Q: The target is a pentapeptide repeat-containing protein from Eubacteriales: MCKFTISGECFFEECSLKGCNFKDINFASTQFNRCNLSKADFRGAYGYNIDINSNILKKAKFSFPEVTSLLSSLDIIID

The starting antibody Fv, numbered sequentially along each chain, is: VH: QVQLQESGAEVMKPGASVKISCKATGYSITDAYTEWVKQRPGHGLEWIGEIIVEYDVTYYNEKFKGKATFTADTSSNTAYMQLSSLTSEDSAVYYCARYRKGSSYWGQGTTLTVSS VL: DIELTQSPATLSVTPGDSVSLSCRASQSVVFLLHWYQQKSHESPRLLIKYADELMSGIPSRFSGSGSGTDFTLSINSVETEDFGMYFCQQNKKKPYTFGGGTKLEIK

Predicted starting complex, target first:
Amino acid sequence: MCKFTISGECFFEECSLKGCNFKDINFASTQFNRCNLSKADFRGAYGYNIDINSNILKKAKFSFPEVTSLLSSLDIIID
Amino acid sequence: QVQLQESGAEVMKPGASVKISCKATGYSITDAYTEWVKQRPGHGLEWIGEIIVEYDVTYYNEKFKGKATFTADTSSNTAYMQLSSLTSEDSAVYYCARYRKGSSYWGQGTTLTVSS
Amino acid sequence: DIELTQSPATLSVTPGDSVSLSCRASQSVVFLLHWYQQKSHESPRLLIKYADELMSGIPSRFSGSGSGTDFTLSINSVETEDFGMYFCQQNKKKPYTFGGGTKLEIK
Repeated sequence: MCKFTISGECFFEECSLKGCNFKDINFASTQFNRCNLSKADFRGAYGYNIDINSNILKKAKFSFPEVTSLLSSLDIIID
Repeated sequence: QVQLQESGAEVMKPGASVKISCKATGYSITDAYTEWVKQRPGHGLEWIGEIIVEYDVTYYNEKFKGKATFTADTSSNTAYMQLSSLTSEDSAVYYCARYRKGSSYWGQGTTLTVSS
Repeated sequence: DIELTQSPATLSVTPGDSVSLSCRASQSVVFLLHWYQQKSHESPRLLIKYADELMSGIPSRFSGSGSGTDFTLSINSVETEDFGMYFCQQNKKKPYTFGGGTKLEIK
């Protein structure tokens, strides 16, 4: 189910997206919460906001450098 | 028609283990998340964790890692929580709940008393 | 962990009064906040999901509002069956914490 935040950004809540092809997509700060993203393909994608503790990412595919955005789940500073 | 029936009250000695059952009717446990919650007087409600049977995934609140273990038996449509190395701090009411897309249905609760 | 602070801790009211219960989150939970009622010796009952979505079978005198960090549960014209505990819970970040509760009691 896609919902919008106060600022109008898309929000995926509890979606089954297993194995989905998201290659090269600009997600424009789209958030994912409680989603099954296992085996989903995010290579070349950017602008996603994925908390690794709130989503299932088993065998999901990502590309450097955008994959480093997942580290924001650790509340660390990356410059 | 969604119902969750938990196992009955337990009185246990410190150091023991207990296994609480949560039998679901009106839905398959593979179609929703099973949540576990602890309630003690004066401590409110604490989320223990969840099991997502469809995806073979469990998540535990860090406070309950090593204390709680979730399993499920799809043939009996029953989820389980085992609590190990019991102490008096484990005395509480324990709920299971079916969670799907914001909606939750709760079992009746299992009262656990741990006393020497 | 995201802390949820409910206020007031206790509301003493007469049936027919209208009340508002507050839940404040230590960081944004967007709209991922649920409200529960718990009567004595009963399990919690979901009243409102996703901040403002009233559950089927819950009287329309209950409503929810808010987003981000500030959330309100409103009860217009409290009835005698409404007395009990009210909890908020966030579902944005694990662990999915609950507020400390507000007790609604007869004056």

A: The structures and outcomes here are all computational, with a model's assessment of the interface standing in for an assay.

Q: What happens with VH Y99R and VL F31T together?

A: VH Y99 rests against target R34, and VL F31 against target K3 and F11. Predicted binding is far weaker, and the mutant has no reliable pose. An arginine beside R34 could be repelled, and threonine offers F11 less surface, but either mutation could be responsible.

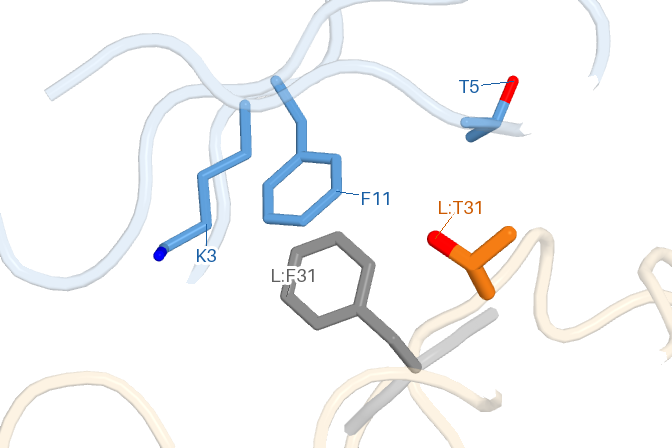
VL F31T near target K3, T5 and F11, with the old side chain gray, the new one orange and target residues blue. These views use one predicted model apiece and draw its polar contacts as dashes; the description keeps to bonds found in a majority of the models.

Q: What about VH Y55E/Y99S?

A: VH Y55 lies against target N36 and I56, and VH Y99 against target R34. Predicted affinity is about the same, so the starting design stays. VH E55 adds a salt bridge to target K18 and hydrogen bonds to N36, S38 and, through backbone, K58. VH S99 hydrogen-bonds to R34, while VL N91 stops doing so. Gains and losses may cancel.

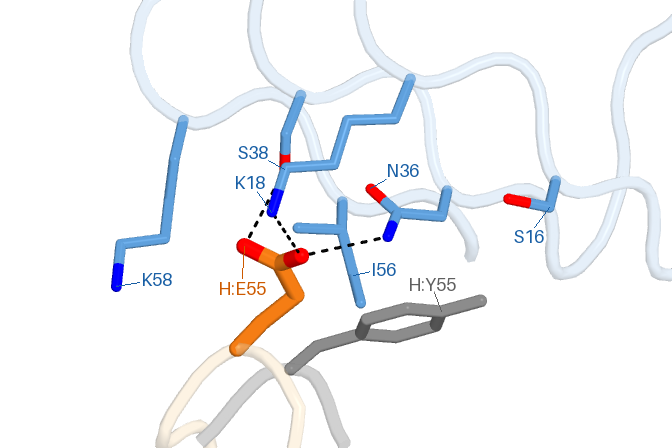
VH Y55E with target K18, N36, S38, I56 and K58.

Q: How does VL L32Q fare?

A: This leucine sits among target F11, E13 and N33. The modelled interaction gets much weaker, with no dependable placement of the antibody. A polar amide probably substitutes poorly for a compact hydrophobic group here.

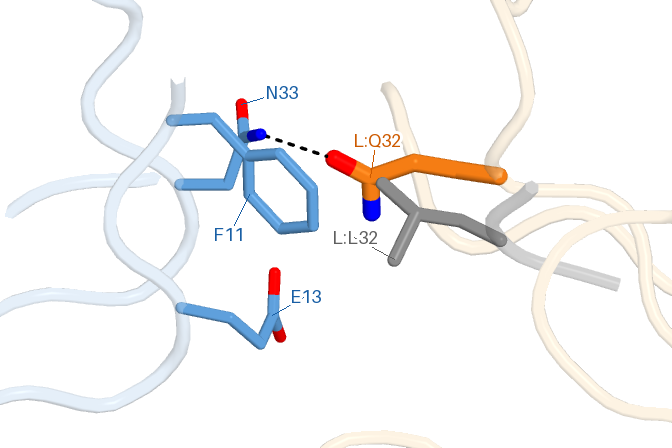
VL L32Q beside target F11, E13 and N33.

Q: And VH Y99L?

A: It removes the CDR-H3 tyrosine that leans on target R34. The mutant is far inferior by the score, and its pose is uncertain. Leucine has neither an aromatic face nor a hydroxyl, which may make it a poor neighbor for arginine.

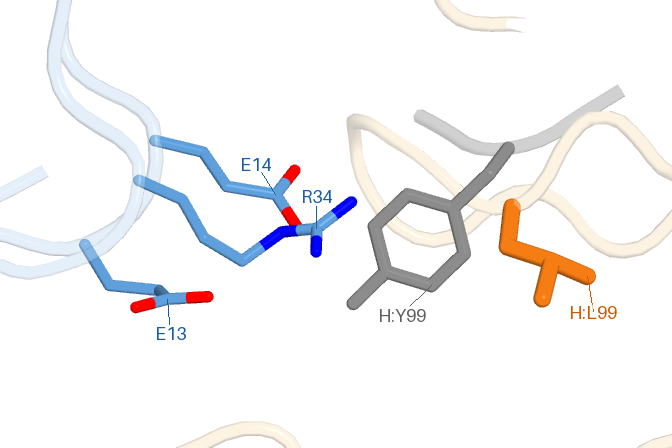
VH Y99L near target E13, E14 and R34.

Q: What comes of VH Y55E/R100K/K101H with VL K92R?

A: VH Y55 contacts target N36 and I56. VH R100 grazes target E14, which VH K101 touches and holds by a backbone hydrogen bond. VL K92 meets target F11 and bonds through backbone to S54. Predicted binding is stronger, making this the best design so far.

VH E55 again forms its polar network around target K18, N36 and S38, and VH K100 and H101 keep their predecessors' contacts. VL R92 instead hydrogen-bonds to target Q31. Elsewhere, VH I52 reaches target I56 and VH Y99 hydrogen-bonds to R34. The added polar pairing may help, but no single mutation can be credited.

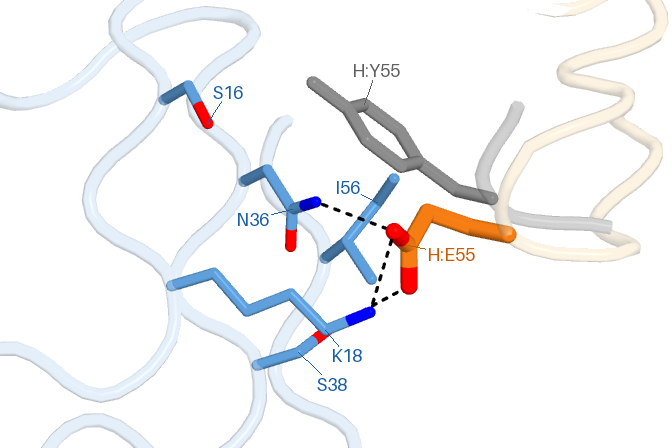
VH Y55E amid target S16, K18, N36, S38 and I56.

Q: From that design, what do VH E55W and VL N91Q do?

A: VH E55 carries the network just described, and VL N91 hydrogen-bonds to target N33 and R34. Together the mutations are expected to reduce affinity. VL Q91 keeps those bonds, while VH W55 only rests on target N36 and I56. Losing the salt bridge and hydrogen bonds is the likelier cause, though it is not isolated.

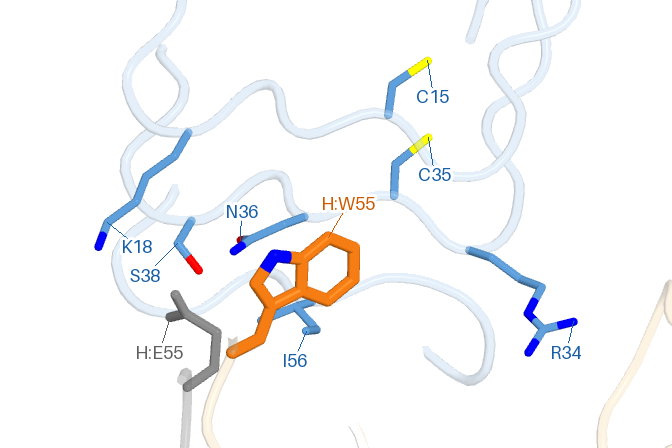
VH E55W near target K18, N36, S38 and I56.

Q: What does VH Y59W change?

A: This CDR-H2 tyrosine only brushes target N53, N55 and I56. Predicted affinity is higher, and the mutation is kept. Tryptophan settles against N53, and VH V57 now meets target I56. The larger ring probably fills space that tyrosine leaves open.

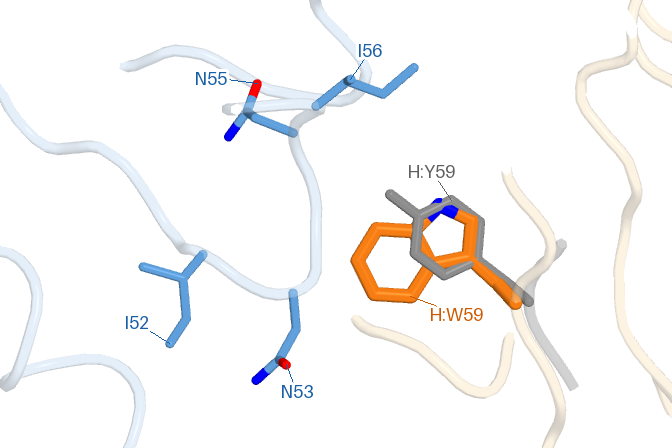
VH Y59W beside target I52, N53, N55 and I56.

Q: How about VH Y99S with VL V30W?

A: VH Y99 both touches and hydrogen-bonds to target R34, and VL V30 contacts target F11. The modelled interaction gets stronger, so both join the best design so far. VH S99 retains the hydrogen bond, and VL W30 spreads across target F11, Q31 and N33, although VL L32 loses F11 and VL R92 loses Q31. Broader coverage of these strands plausibly helps, but the mutations are not separated.

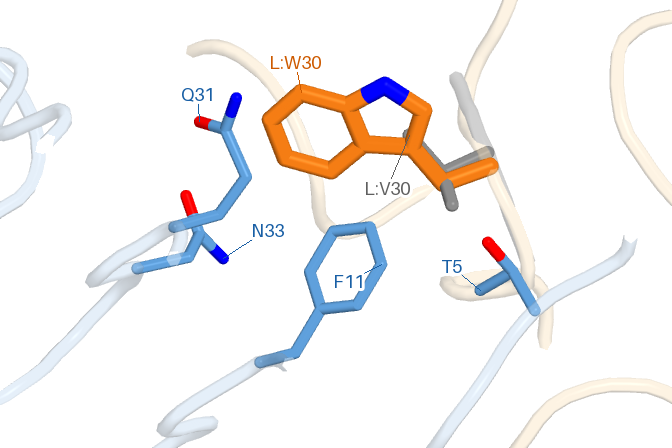
VL V30W with target T5, F11, Q31 and N33.

Q: What is the effect of VL L32G?

A: The leucine now lies against target E13 and N33. Predicted binding is much weaker. Glycine makes no lasting contact, and VL W30 loses N33. New hydrogen bonds from VL Y50 to target E13 and E14 apparently cannot make up for the missing side chain.

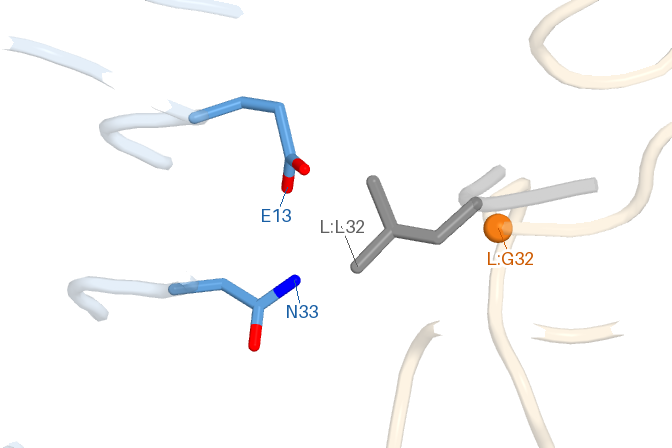
VL L32G near target E13 and N33.

Q: And VH S99V?

A: The serine hydrogen-bonds to target R34. Predicted affinity is far lower. Valine only skims target E14 and R34, and VH H101 loses its packing against E14. Tyrosine and serine both serve here while leucine and valine fare badly, suggesting that a hydroxyl matters more than size.

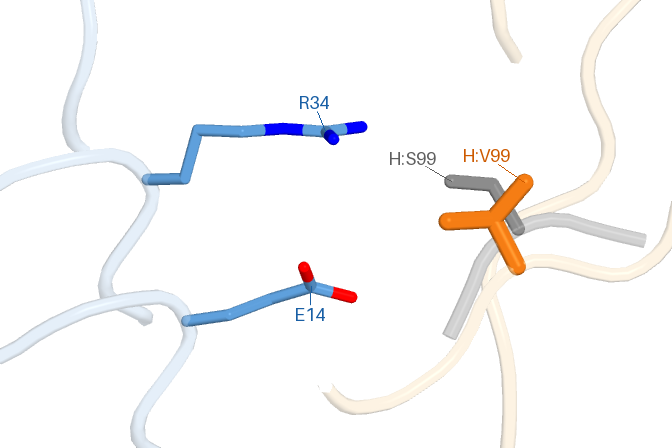
VH S99V beside target E14 and R34.

Q: What does VH E55R do?

A: The glutamate pairs with target K18 and bonds to N36, S38 and K58. The swap is expected to reduce affinity sharply, and no trustworthy pose emerges. A positive charge near those lysines probably turns attraction into repulsion.

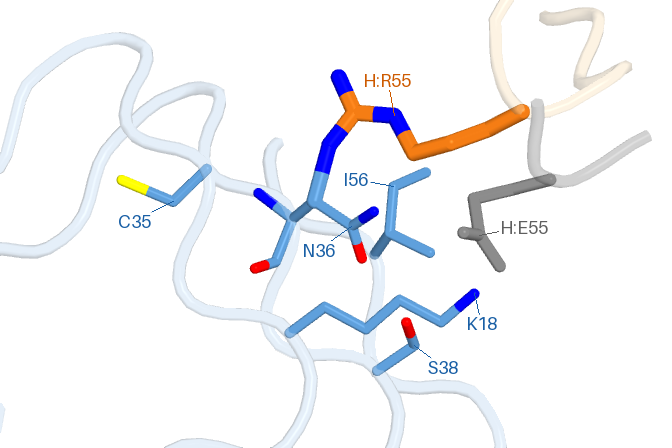
VH E55R near target K18, N36, S38 and I56.

Q: What about VL D52N?

A: This CDR-L2 aspartate has no persistent contact with the target. The mutant is superior by the score and becomes the best design so far. Asparagine makes no lasting contact either, so the contacts do not explain the gain.

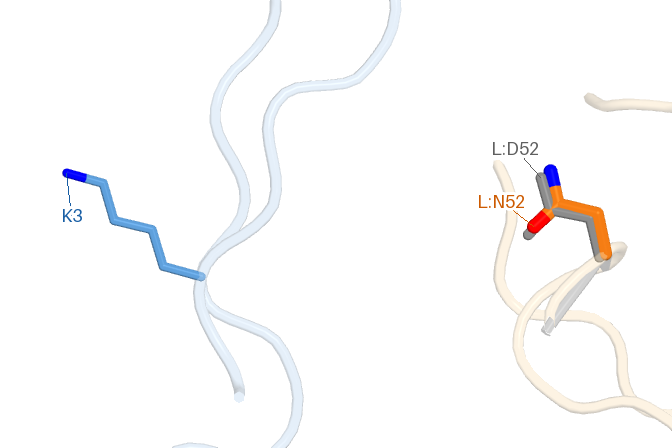
VL D52N with target K3.

Q: How do VH E55R/D56E and VL F31Y/Y96R fare together?

A: VH E55 pairs with target K18, and VH D56 grazes target K58. VL F31 covers target F4, I6 and F11, while VL Y96 touches and hydrogen-bonds to target R34. Predicted binding is far weaker, without a credible pose. VH E55R is damaging even alone, and VL R96 may add repulsion at R34. The other mutations cannot be judged.

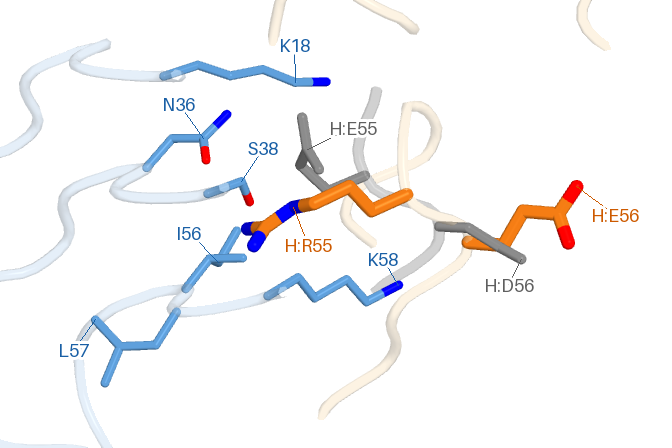
VH E55R/D56E laid onto the earlier design's pose, near target K18, N36, S38, I56 and K58.

Q: What happens with VH E54T and VL F31W/L32I/R92K?

A: VH E54 lightly touches target K18 and N36, as VL R92 does target N33 and S54. VL F31 covers target F4, I6 and F11, and VL L32 meets E13 and N33. Predicted affinity is essentially unchanged, so the mutations are not kept. VL W31 retains the hydrophobic patch and adds E13, VL I32 keeps leucine's partners, and VH T54 and VL K92 make little or no contact. Preserving side-chain character at VL 31 and 32 probably explains the tolerance.

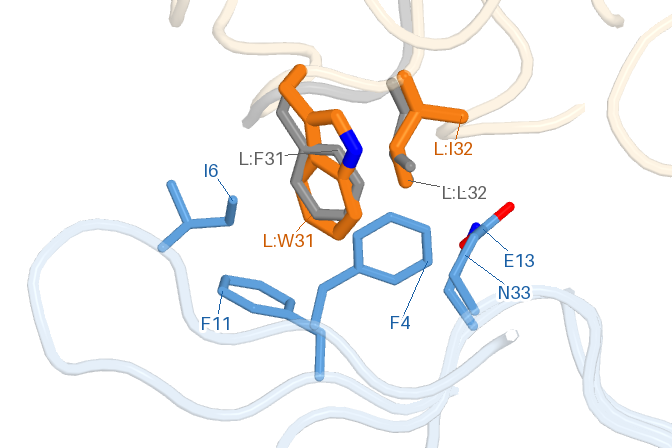
VL F31W/L32I with target F4, I6, F11, E13 and N33.

Q: And VH E54Q/D56Y/K100R with VL Y96E?

A: The VH residues only brush the target, E54 at K18 and N36, D56 at K58 and K100 at E14. VL Y96 lies against target R34 and hydrogen-bonds to it. The modelled interaction gets far weaker. The new VH residues stay peripheral, and VL E96 forms a salt bridge with R34, but VL K94 now brings a like charge close to it. With VH E35 and E50 already pairing with R34, another acid may be worth less than the ring, though the cause is not isolated.

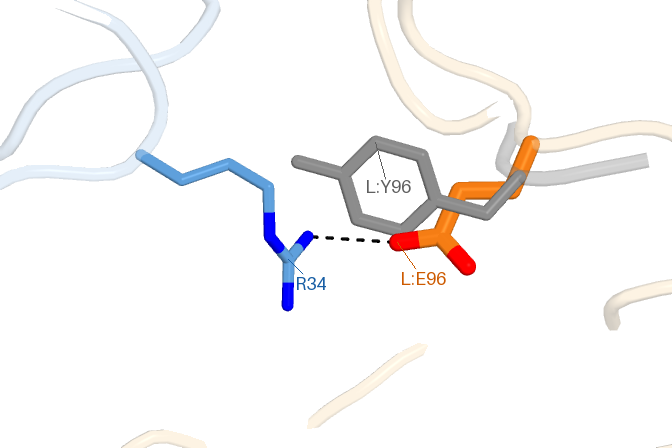
VL Y96E beside target R34.

Q: What does VH H101Y give?

A: The histidine contacts target C2 and E14, with a backbone hydrogen bond to E14. Predicted affinity is much lower. Tyrosine adds a hydrogen bond to E14's backbone but loses C2, while VH V57 leaves target I56 and VL W30 leaves N33. The longer ring may shift how the antibody sits.

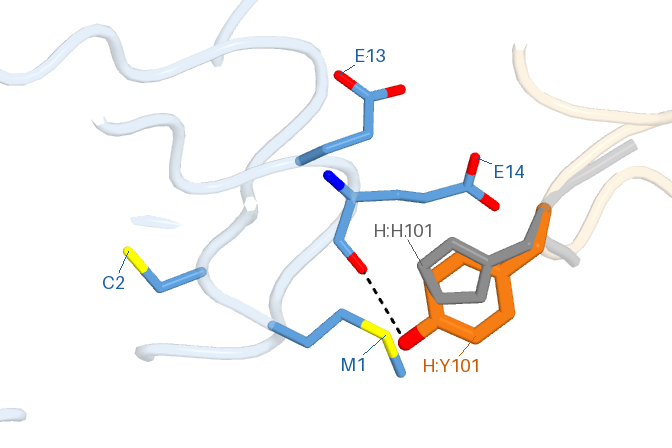
VH H101Y near target M1, C2, E13 and E14.

Q: How does VL W30S turn out?

A: The tryptophan spans target F11, Q31 and N33. This mutant is far inferior by the score. Serine scarcely reaches target T5 and F11, and VL F31 loses F4. A salt bridge between VL E53 and target K3 appears, but seems a poor exchange for the ring's broad contact.

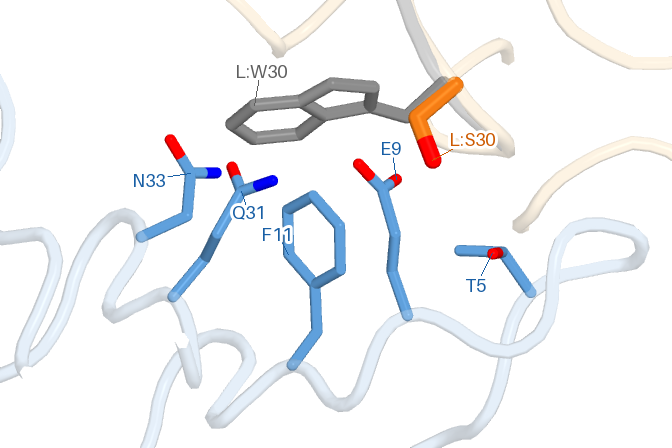
VL W30S with target T5, F11, Q31 and N33.

Q: What about VH D56N/S99L with VL L32N/R92L?

A: VH S99 hydrogen-bonds to target R34, and VL L32 sits against target E13 and N33. VH D56 grazes target K58, and VL R92 grazes N33 and S54. Predicted binding is much weaker. VL N32 hydrogen-bonds to E13, VL L92 reaches target F11 and VH N56 stays marginal, but VH L99 loses the bond to R34. Leucine at VH 99 and an amide at VL 32 each fare badly alone, so both are suspects.

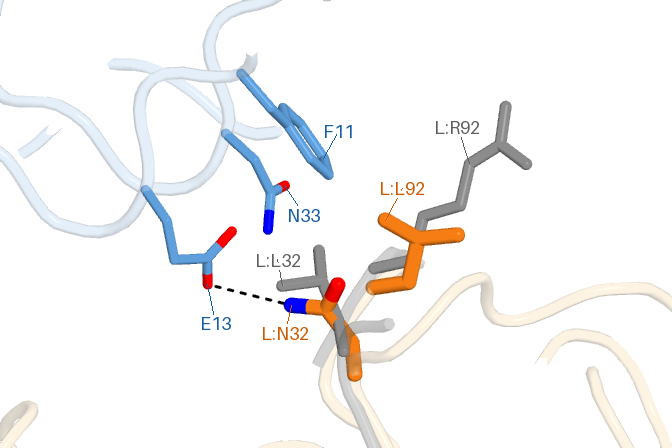
VL L32N/R92L near target F11, E13 and N33.

Q: Which design is best overall?

A: The one reached with VL D52N, carrying VH Y55E/Y59W/Y99S/R100K/K101H and VL V30W/D52N/K92R. Its predicted binding is far stronger than the starting design's, and its interface is confidently modelled. Its sequence is: VH: QVQLQESGAEVMKPGASVKISCKATGYSITDAYTEWVKQRPGHGLEWIGEIIVEEDVTWYNEKFKGKATFTADTSSNTAYMQLSSLTSEDSAVYYCARSKHGSSYWGQGTTLTVSS VL: DIELTQSPATLSVTPGDSVSLSCRASQSVWFLLHWYQQKSHESPRLLIKYANELMSGIPSRFSGSGSGTDFTLSINSVETEDFGMYFCQQNRKKPYTFGGGTKLEIK

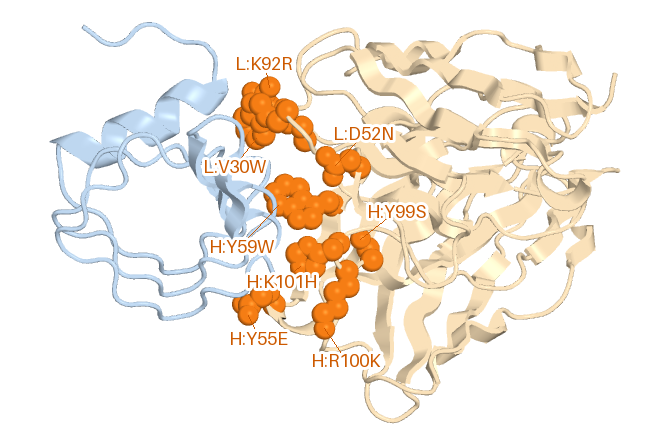
The whole final complex, with the target pale blue, the binder pale orange and side chains that differ from the start as orange spheres.

Q: What does this target want from a binder?

A: The predictions favor surrounding target R34 with the acids VH E35 and E50, the rings of VH Y33 and VL Y96, and a hydroxyl at VH 99. They favor glutamate at VH 55, facing target K18, N36 and S38, and tryptophan at VH 59 against target N53.

Across the target's strands, they favor large aromatics at VL 30 and 31 around F11, and leucine or perhaps isoleucine at VL 32 against E13 and N33. Histidine suits VH 101 beside target C2 and E14, and asparagine is preferred at VL 52 for reasons unclear.

They disfavor arginine at VH 55, aliphatic side chains at VH 99, tyrosine at VH 101, serine at VL 30, and glycine or an amide at VL 32. Positive charge near target R34 also looks risky, though it appears only alongside other mutations.